# Varying a minibinder against a VapC family toxin

The target was a bacterial VapC family toxin from a type II toxin-antitoxin system.

Target sequence: MNRFVLDCSLTMSWCFEDEKSPEGDSVLDGLIQEEREGIVPSLWRLEVVNVLNVAERRGRISTARSLLFLDFLVELPIIVDETPQDFKDILLLSKTYNLSAYDAAYLDLAARSQIPLATLDKKLKVAANDASVPLVNF

Starting binder: SRERFREFFRVFAKMMADGKVDVHEMLDLLQSFRRNGLADVEAKIKSQVPNLSDEEIEDIGDVLVKMLADEQ

Predicted complex (target, then binder):
Amino acid sequence: MNRFVLDCSLTMSWCFEDEKSPEGDSVLDGLIQEEREGIVPSLWRLEVVNVLNVAERRGRISTARSLLFLDFLVELPIIVDETPQDFKDILLLSKTYNLSAYDAAYLDLAARSQIPLATLDKKLKVAANDASVPLVNF
Amino acid sequence: SRERFREFFRVFAKMMADGKVDVHEMLDLLQSFRRNGLADVEAKIKSQVPNLSDEEIEDIGDVLVKMLADEQ
């Protein structure tokens, strides 16, 4: 199975028409065809919910549409890695690569699992390259 | 129900893989029929997702009818 770490920025590009991108669409196509499997840290679920909550408060999406998007995500081959991450490792990654703790958690998972990272976040892309963690190219 | 959404998704997954529909069109369609009901199902599907064959439109219509009937 062709595995990769999926971050929230790429996930949420599927939710909003104005964030649609060829890279995000290519990743989604691989998931829909079940040719690839996305691996996410447990915080990913909280980040997805938080993005939806902020978008709802700003009138960008309705609650009914948010629930439909979550139903859609549940059907994709996305596996939550429940292994606890060492928060000292997260802190060191965040400081070394100038990342938020959230982005460092994705980088840590990709590095530790030795699988590529899929992200639309420019800072996280730079950090992955600096850390020799491959980026998914679709 | 969750089982019905899975059937709906599977019908669309093949069409999404072929580039005929994207996730926004799929979700827009479902939300529209939940809001407005099933009148003129095939005509509304054709107008909202214009690249589909008549057979594909019928397949979507069938699963939408099943899904919304369960929600009563």

Every structure and binding outcome here is a computed prediction, with no experimental measurement behind it.

## 1. A17->V

In the binder's first helix, A17 rested against the target's Q33. With A17->V adopted, the target was predicted to be held more tightly, and this variant became the incumbent. Valine kept the same partner, perhaps covering it better with its extra methyl groups.

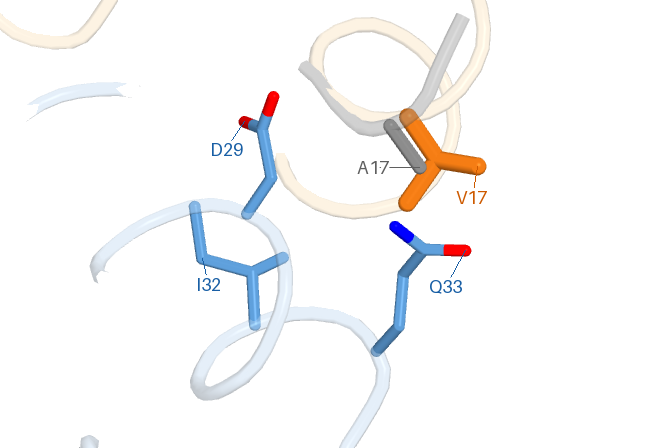
A17->V beside target D29, I32 and Q33, with the old side chain gray, the new one orange and target residues blue. In every panel, a dashed line is a polar contact in that particular model; only those that persist from model to model count as bonds in the text.

## 2. A13->K, L27->I, D28->P

Binder A13 grazed target I32, while in the second helix L27 met target R65 and L68, and D28 formed a salt bridge with R65. This variant was expected to bind far less tightly than the incumbent. No reliable pose emerged. Proline removes the charge and can disrupt a helix, though any of the three substitutions could have contributed.

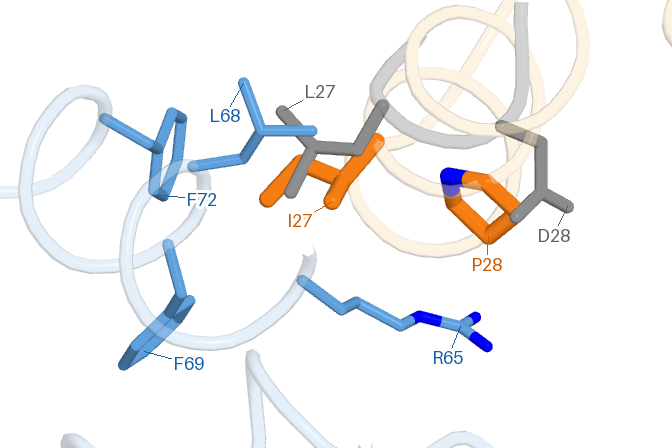
L27->I and D28->P with target R65, L68, F69 and F72.

## 3. V17->E, H24->Y, D28->K

Binder V17 touched target Q33, H24 lay along target C15, F16 and E17, and D28 paired with R65. Predicted affinity fell sharply, and the binder could not be placed with confidence. Lysine facing the positive R65 is one plausible cause.

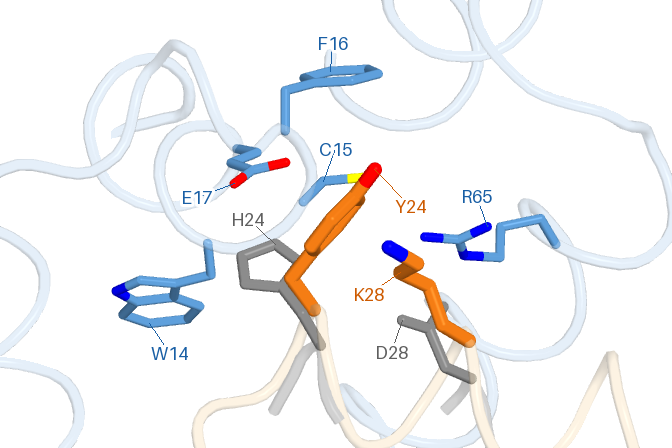
H24->Y and D28->K with target W14 through E17 and R65.

## 4. H24->Q

The ring of binder H24 leaned on target C15, F16 and E17. With H24->Q, the modelled hold on the target weakened. Glutamine hydrogen-bonded to R65 and the backbone of target W14 and C15, but these bonds apparently did not make up for the ring's packing.

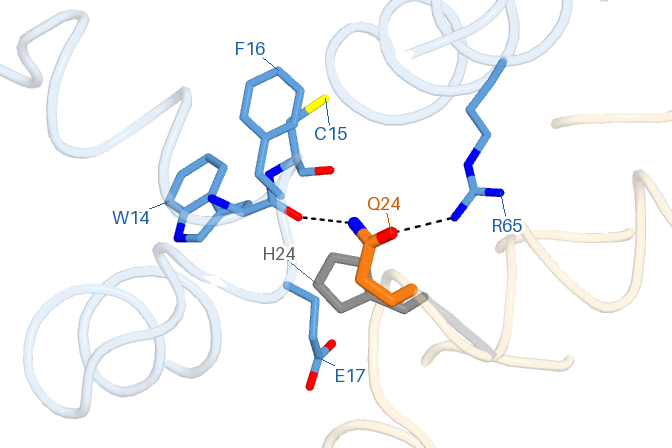
H24->Q among target W14, C15, F16, E17 and R65.

## 5. V11->A, M26->F

Binder V11 had no consistent target contact, and M26 sat against target F72. The variant was expected to bind less tightly than the incumbent. F26 still met F72 and A11 stayed out of contact, leaving the loss unexplained.

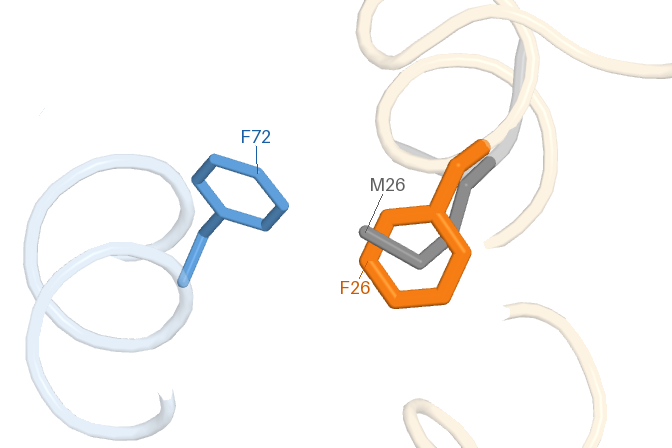
M26->F next to target F72.

## 6. L27->F

Binder L27 lay against target R65 and L68. Computed affinity diminished with L27->F, even though phenylalanine also reached target F69 and F72. The ring may have fitted awkwardly among its neighbors in this design.

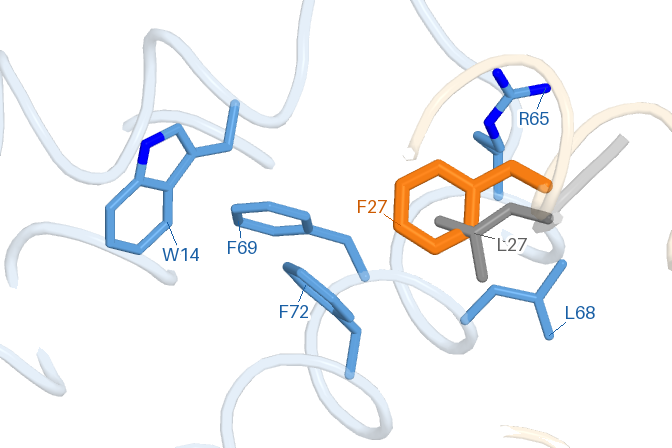
L27->F with target W14, R65, L68, F69 and F72.

## 7. A13->I

Binder A13 only brushed target I32. With A13->I, the target was predicted to be held far more weakly. Isoleucine made fuller contact with I32, and binder R2 gained a salt bridge to target E75. Those gains do not explain the drop, but the site may have little room for a branched side chain.

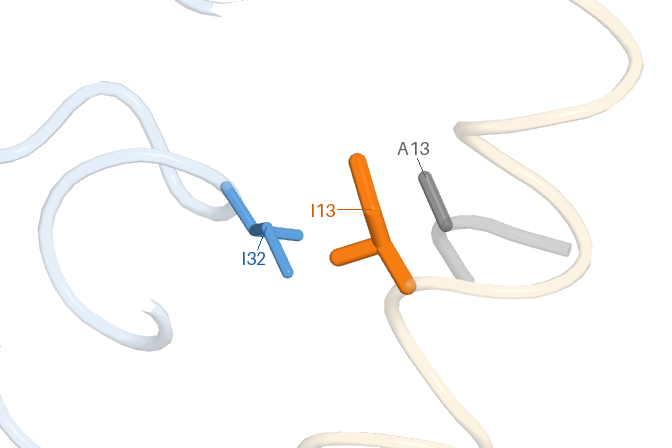
A13->I facing target I32.

## 8. A13->S, L27->R, D28->E

Binder A13 sat near target I32, L27 touched R65 and L68, and D28 bridged to R65. This variant was expected to bind much less tightly, and it yielded no dependable pose. Glutamate preserved the negative charge, so suspicion falls partly on the arginine, placed between target R65 and a hydrophobic patch.

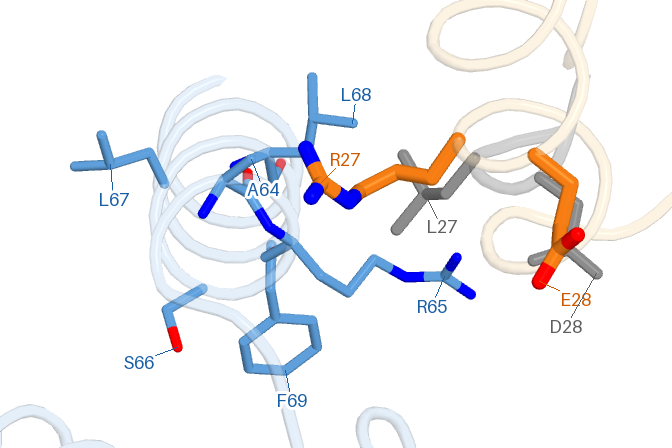
L27->R and D28->E laid onto the earlier design's pose, with target A64 through F69.

## 9. F5->Q, D22->N, D28->H

Binder F5 covered target D71, F72 and E75, while loop residue D22 and helical D28 formed salt bridges with target K20 and R65, respectively. Predicted affinity dropped steeply, with no convincing pose. Losing a large ring and two charge pairs at once was probably too much.

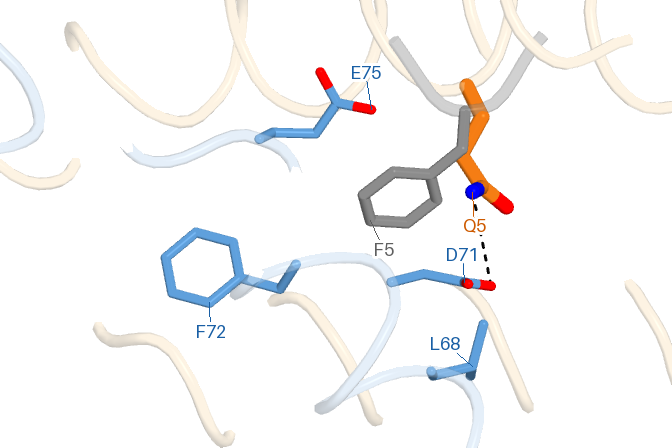
F5->Q with target L68, D71, F72 and E75.

## 10. R2->L, V23->I, M26->Q

Binder R2 skimmed target V74 and E75, and both V23 and M26 pressed on target F72. With these substitutions, the modelled hold was far weaker and the binder's placement uncertain. Polar glutamine may be a poor neighbor for F72, although its effect was not isolated.

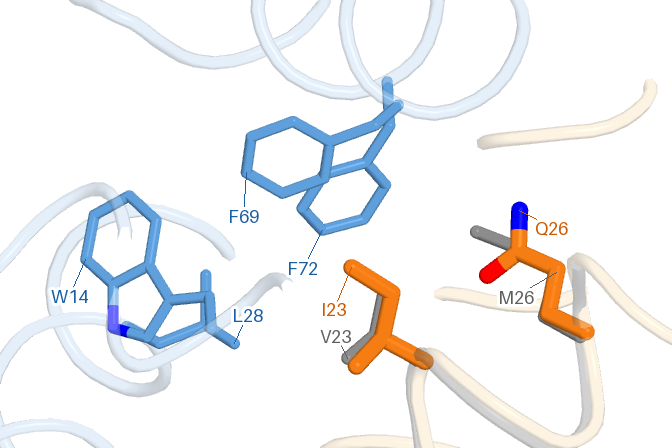
V23->I and M26->Q with target W14, L28, F69 and F72.

## 11. F5->H

Binder F5 spanned target D71, F72 and E75. On its own, F5->H was expected to weaken binding greatly. Histidine lost F72 and only grazed the other two, while binder Q31 lost its contacts with R65. The site seems to need a larger, more hydrophobic ring.

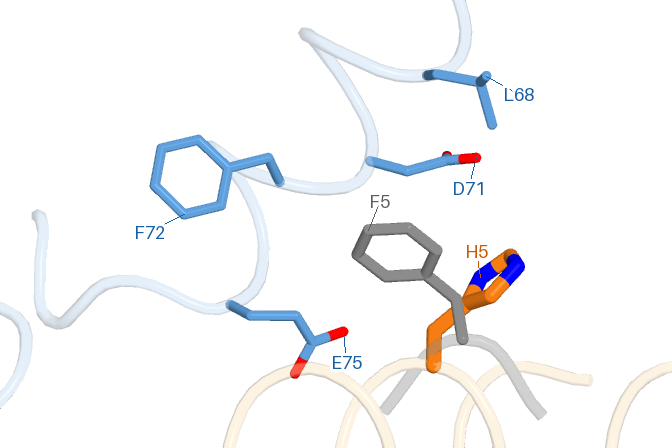
F5->H beside target L68, D71, F72 and E75.

## 12. V17->A, V41->I, E55->D

Binder V17 touched target Q33, whereas V41 and E55, in the third and fourth helices, had no lasting target contacts. Computed affinity declined. Alanine still met Q33, and the other two stayed off the interface. Undoing the first variant's gain is the simplest explanation.

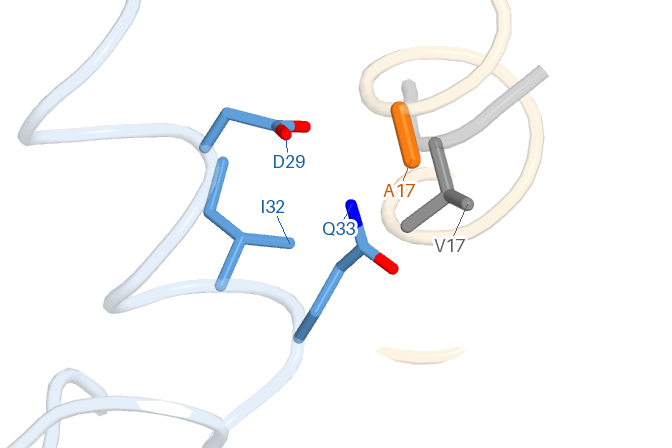
V17->A near target D29, I32 and Q33.

## 13. Q31->E

Binder Q31 hydrogen-bonded to target S62 and R65 and lay against R65 and L68. With Q31->E, the target was predicted to be held more tightly, making this the new incumbent. Glutamate kept the packing and traded the hydrogen bonds for a salt bridge to R65. A second negative partner, alongside binder D28, probably suited that arginine.

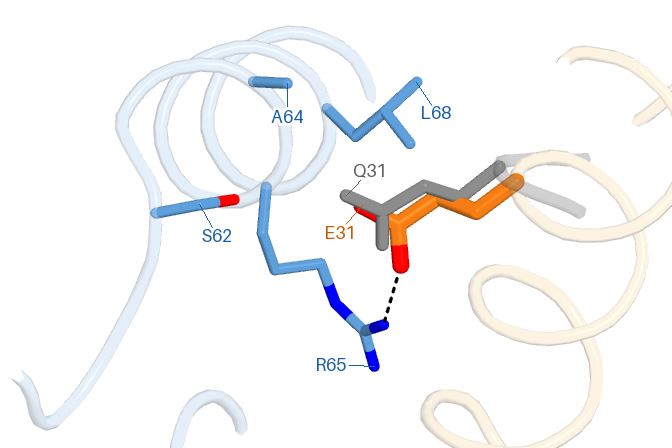
Q31->E with target S62, A64, R65 and L68.

## 14. D22->N, L27->A, L30->F

Binder D22 paired with target K20, L27 met R65 and L68, and L30 just reached L68. The variant was expected to bind far less tightly than the incumbent. F30 settled against L68, but A27 lost it, N22 gave up the salt bridge, and binder E31 lost its packing. These losses likely outweighed several new contacts elsewhere.

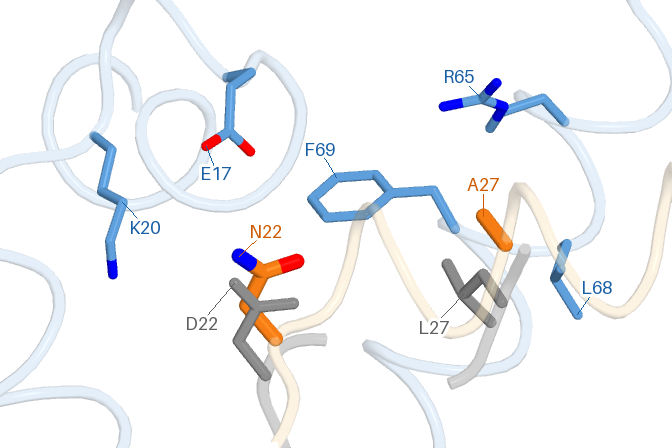
L27->A and D22->N with target E17, K20, R65, L68 and F69.

## 15. R2->H, D28->P

Binder R2 lightly touched target V74 and E75, and D28 bridged to R65. Predicted affinity was greatly reduced. H2 remained as marginal as the arginine, while P28 touched R65 without a salt bridge. That points toward the proline, through lost charge or a strained helix.

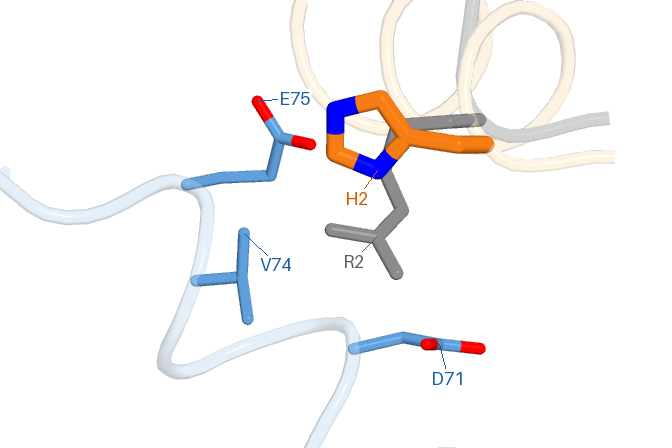
R2->H near target D71, V74 and E75.

## 16. F8->A, L27->F, L30->I

Binder F8 made no regular target contact, L27 met target R65 and L68, and L30 grazed L68. With all three substitutions, the modelled hold tightened, and the variant became the incumbent. F27 extended to target F69 and F72, while I30 and binder F5 now packed against L68.

L27->F alone had lowered predicted affinity in variant 6. Changes at positions 8 and 30 may have accommodated the ring, though E31 was also now present, and no single substitution can take the credit.

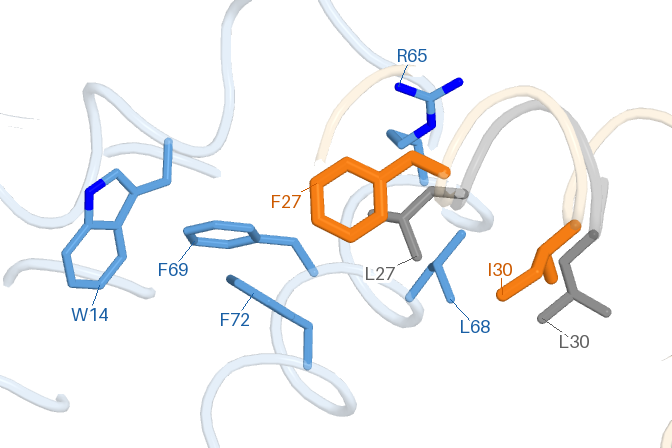
L27->F and L30->I with target W14, R65, L68, F69 and F72.

## 17. V17->H, H24->Y

Binder V17 rested on target Q33, and H24 on target C15, F16 and E17. This variant was expected to bind more tightly and took over as the incumbent. H17 kept Q33 and added a hydrogen bond to target D29. Y24 spread across target W14, F16, E17 and K20 and hydrogen-bonded to the S13 backbone.

Either could have helped by combining packing with a polar bond. Tyrosine's poor showing in variant 3 may therefore have reflected the substitutions accompanying it.

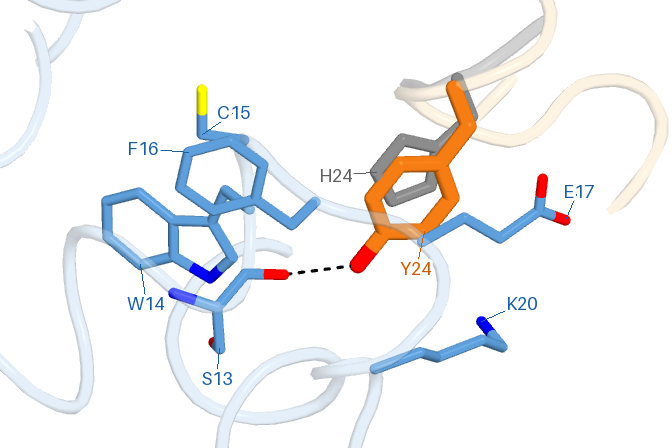
H24->Y with target S13 through E17 and K20.

## 18. R6->E, H17->V

Binder R6 formed a salt bridge with target E75, and H17 engaged target D29 and Q33. Computed affinity fell below the incumbent's. E6 put a negative charge beside E75, and valine lost the bond to D29, so both changes plausibly contributed.

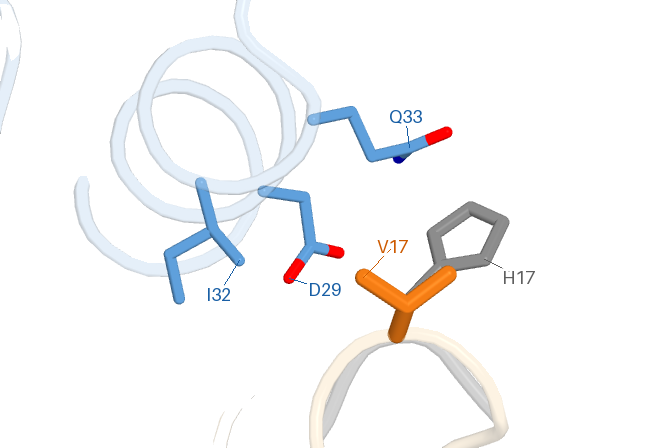
H17->V beside target D29, I32 and Q33.

## 19. R6->Q, A13->S, F27->W

Binder R6 paired with target E75, A13 now sat against I32, and F27 covered R65, L68, F69 and F72. With these substitutions, the target was predicted to be held far more weakly. W27 kept its partners and hydrogen-bonded to the target's W14 backbone. However, Q6 offered E75 only a hydrogen bond, S13 hardly reached I32, and binder H17 lost D29, which together may account for the decline.

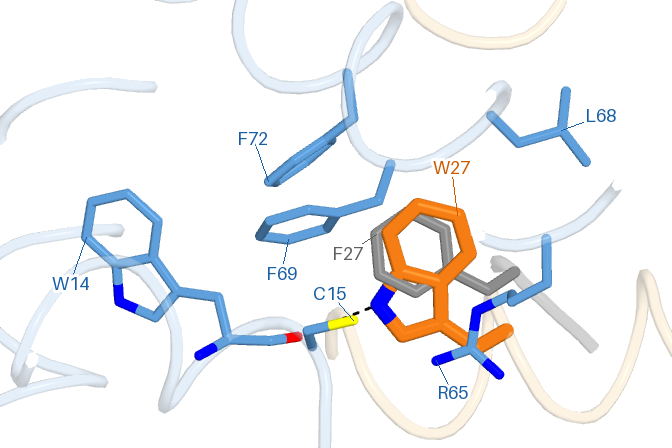
F27->W with target W14, C15, R65, L68, F69 and F72.

## What this target wants

Variant 17 was the best overall, with a confidently modelled interface and far better predicted binding than the start. It carried F8->A, A17->H, H24->Y, L27->F, L30->I and Q31->E.

Final binder: SRERFREAFRVFAKMMHDGKVDVYEMFDLIESFRRNGLADVEAKIKSQVPNLSDEEIEDIGDVLVKMLADEQ

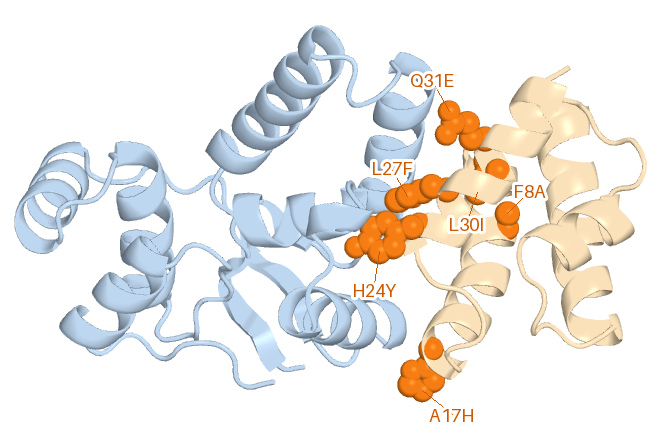
The whole final complex, with the target pale blue, the binder pale orange and side chains that differ from the start as orange spheres.

The predictions favor hydrophobic cover over target L68, F69 and F72, supplied by binder F5, F9, V23, M26, F27 and I30. Phenylalanine mattered at position 5, whereas at 27 it was favored only alongside other changes.

Around that patch, they favor complementary charges: binder D28 and E31 for target R65, and binder R6 for target E75. At the edges, the best design used rings that both pack and hydrogen-bond, with binder H17 at target D29 and Q33, and Y24 at the target's S13 to K20 region. Small alanine remained the preferred residue at binder position 13, facing target I32.

The predictions argue against histidine at binder position 5, glutamine at 24 and isoleucine at 13. Replacing D28, placing like charges together and putting polar residues against the hydrophobic patch also look risky, though those changes mostly came in combinations. Extra contacts alone were no guarantee of better predicted binding.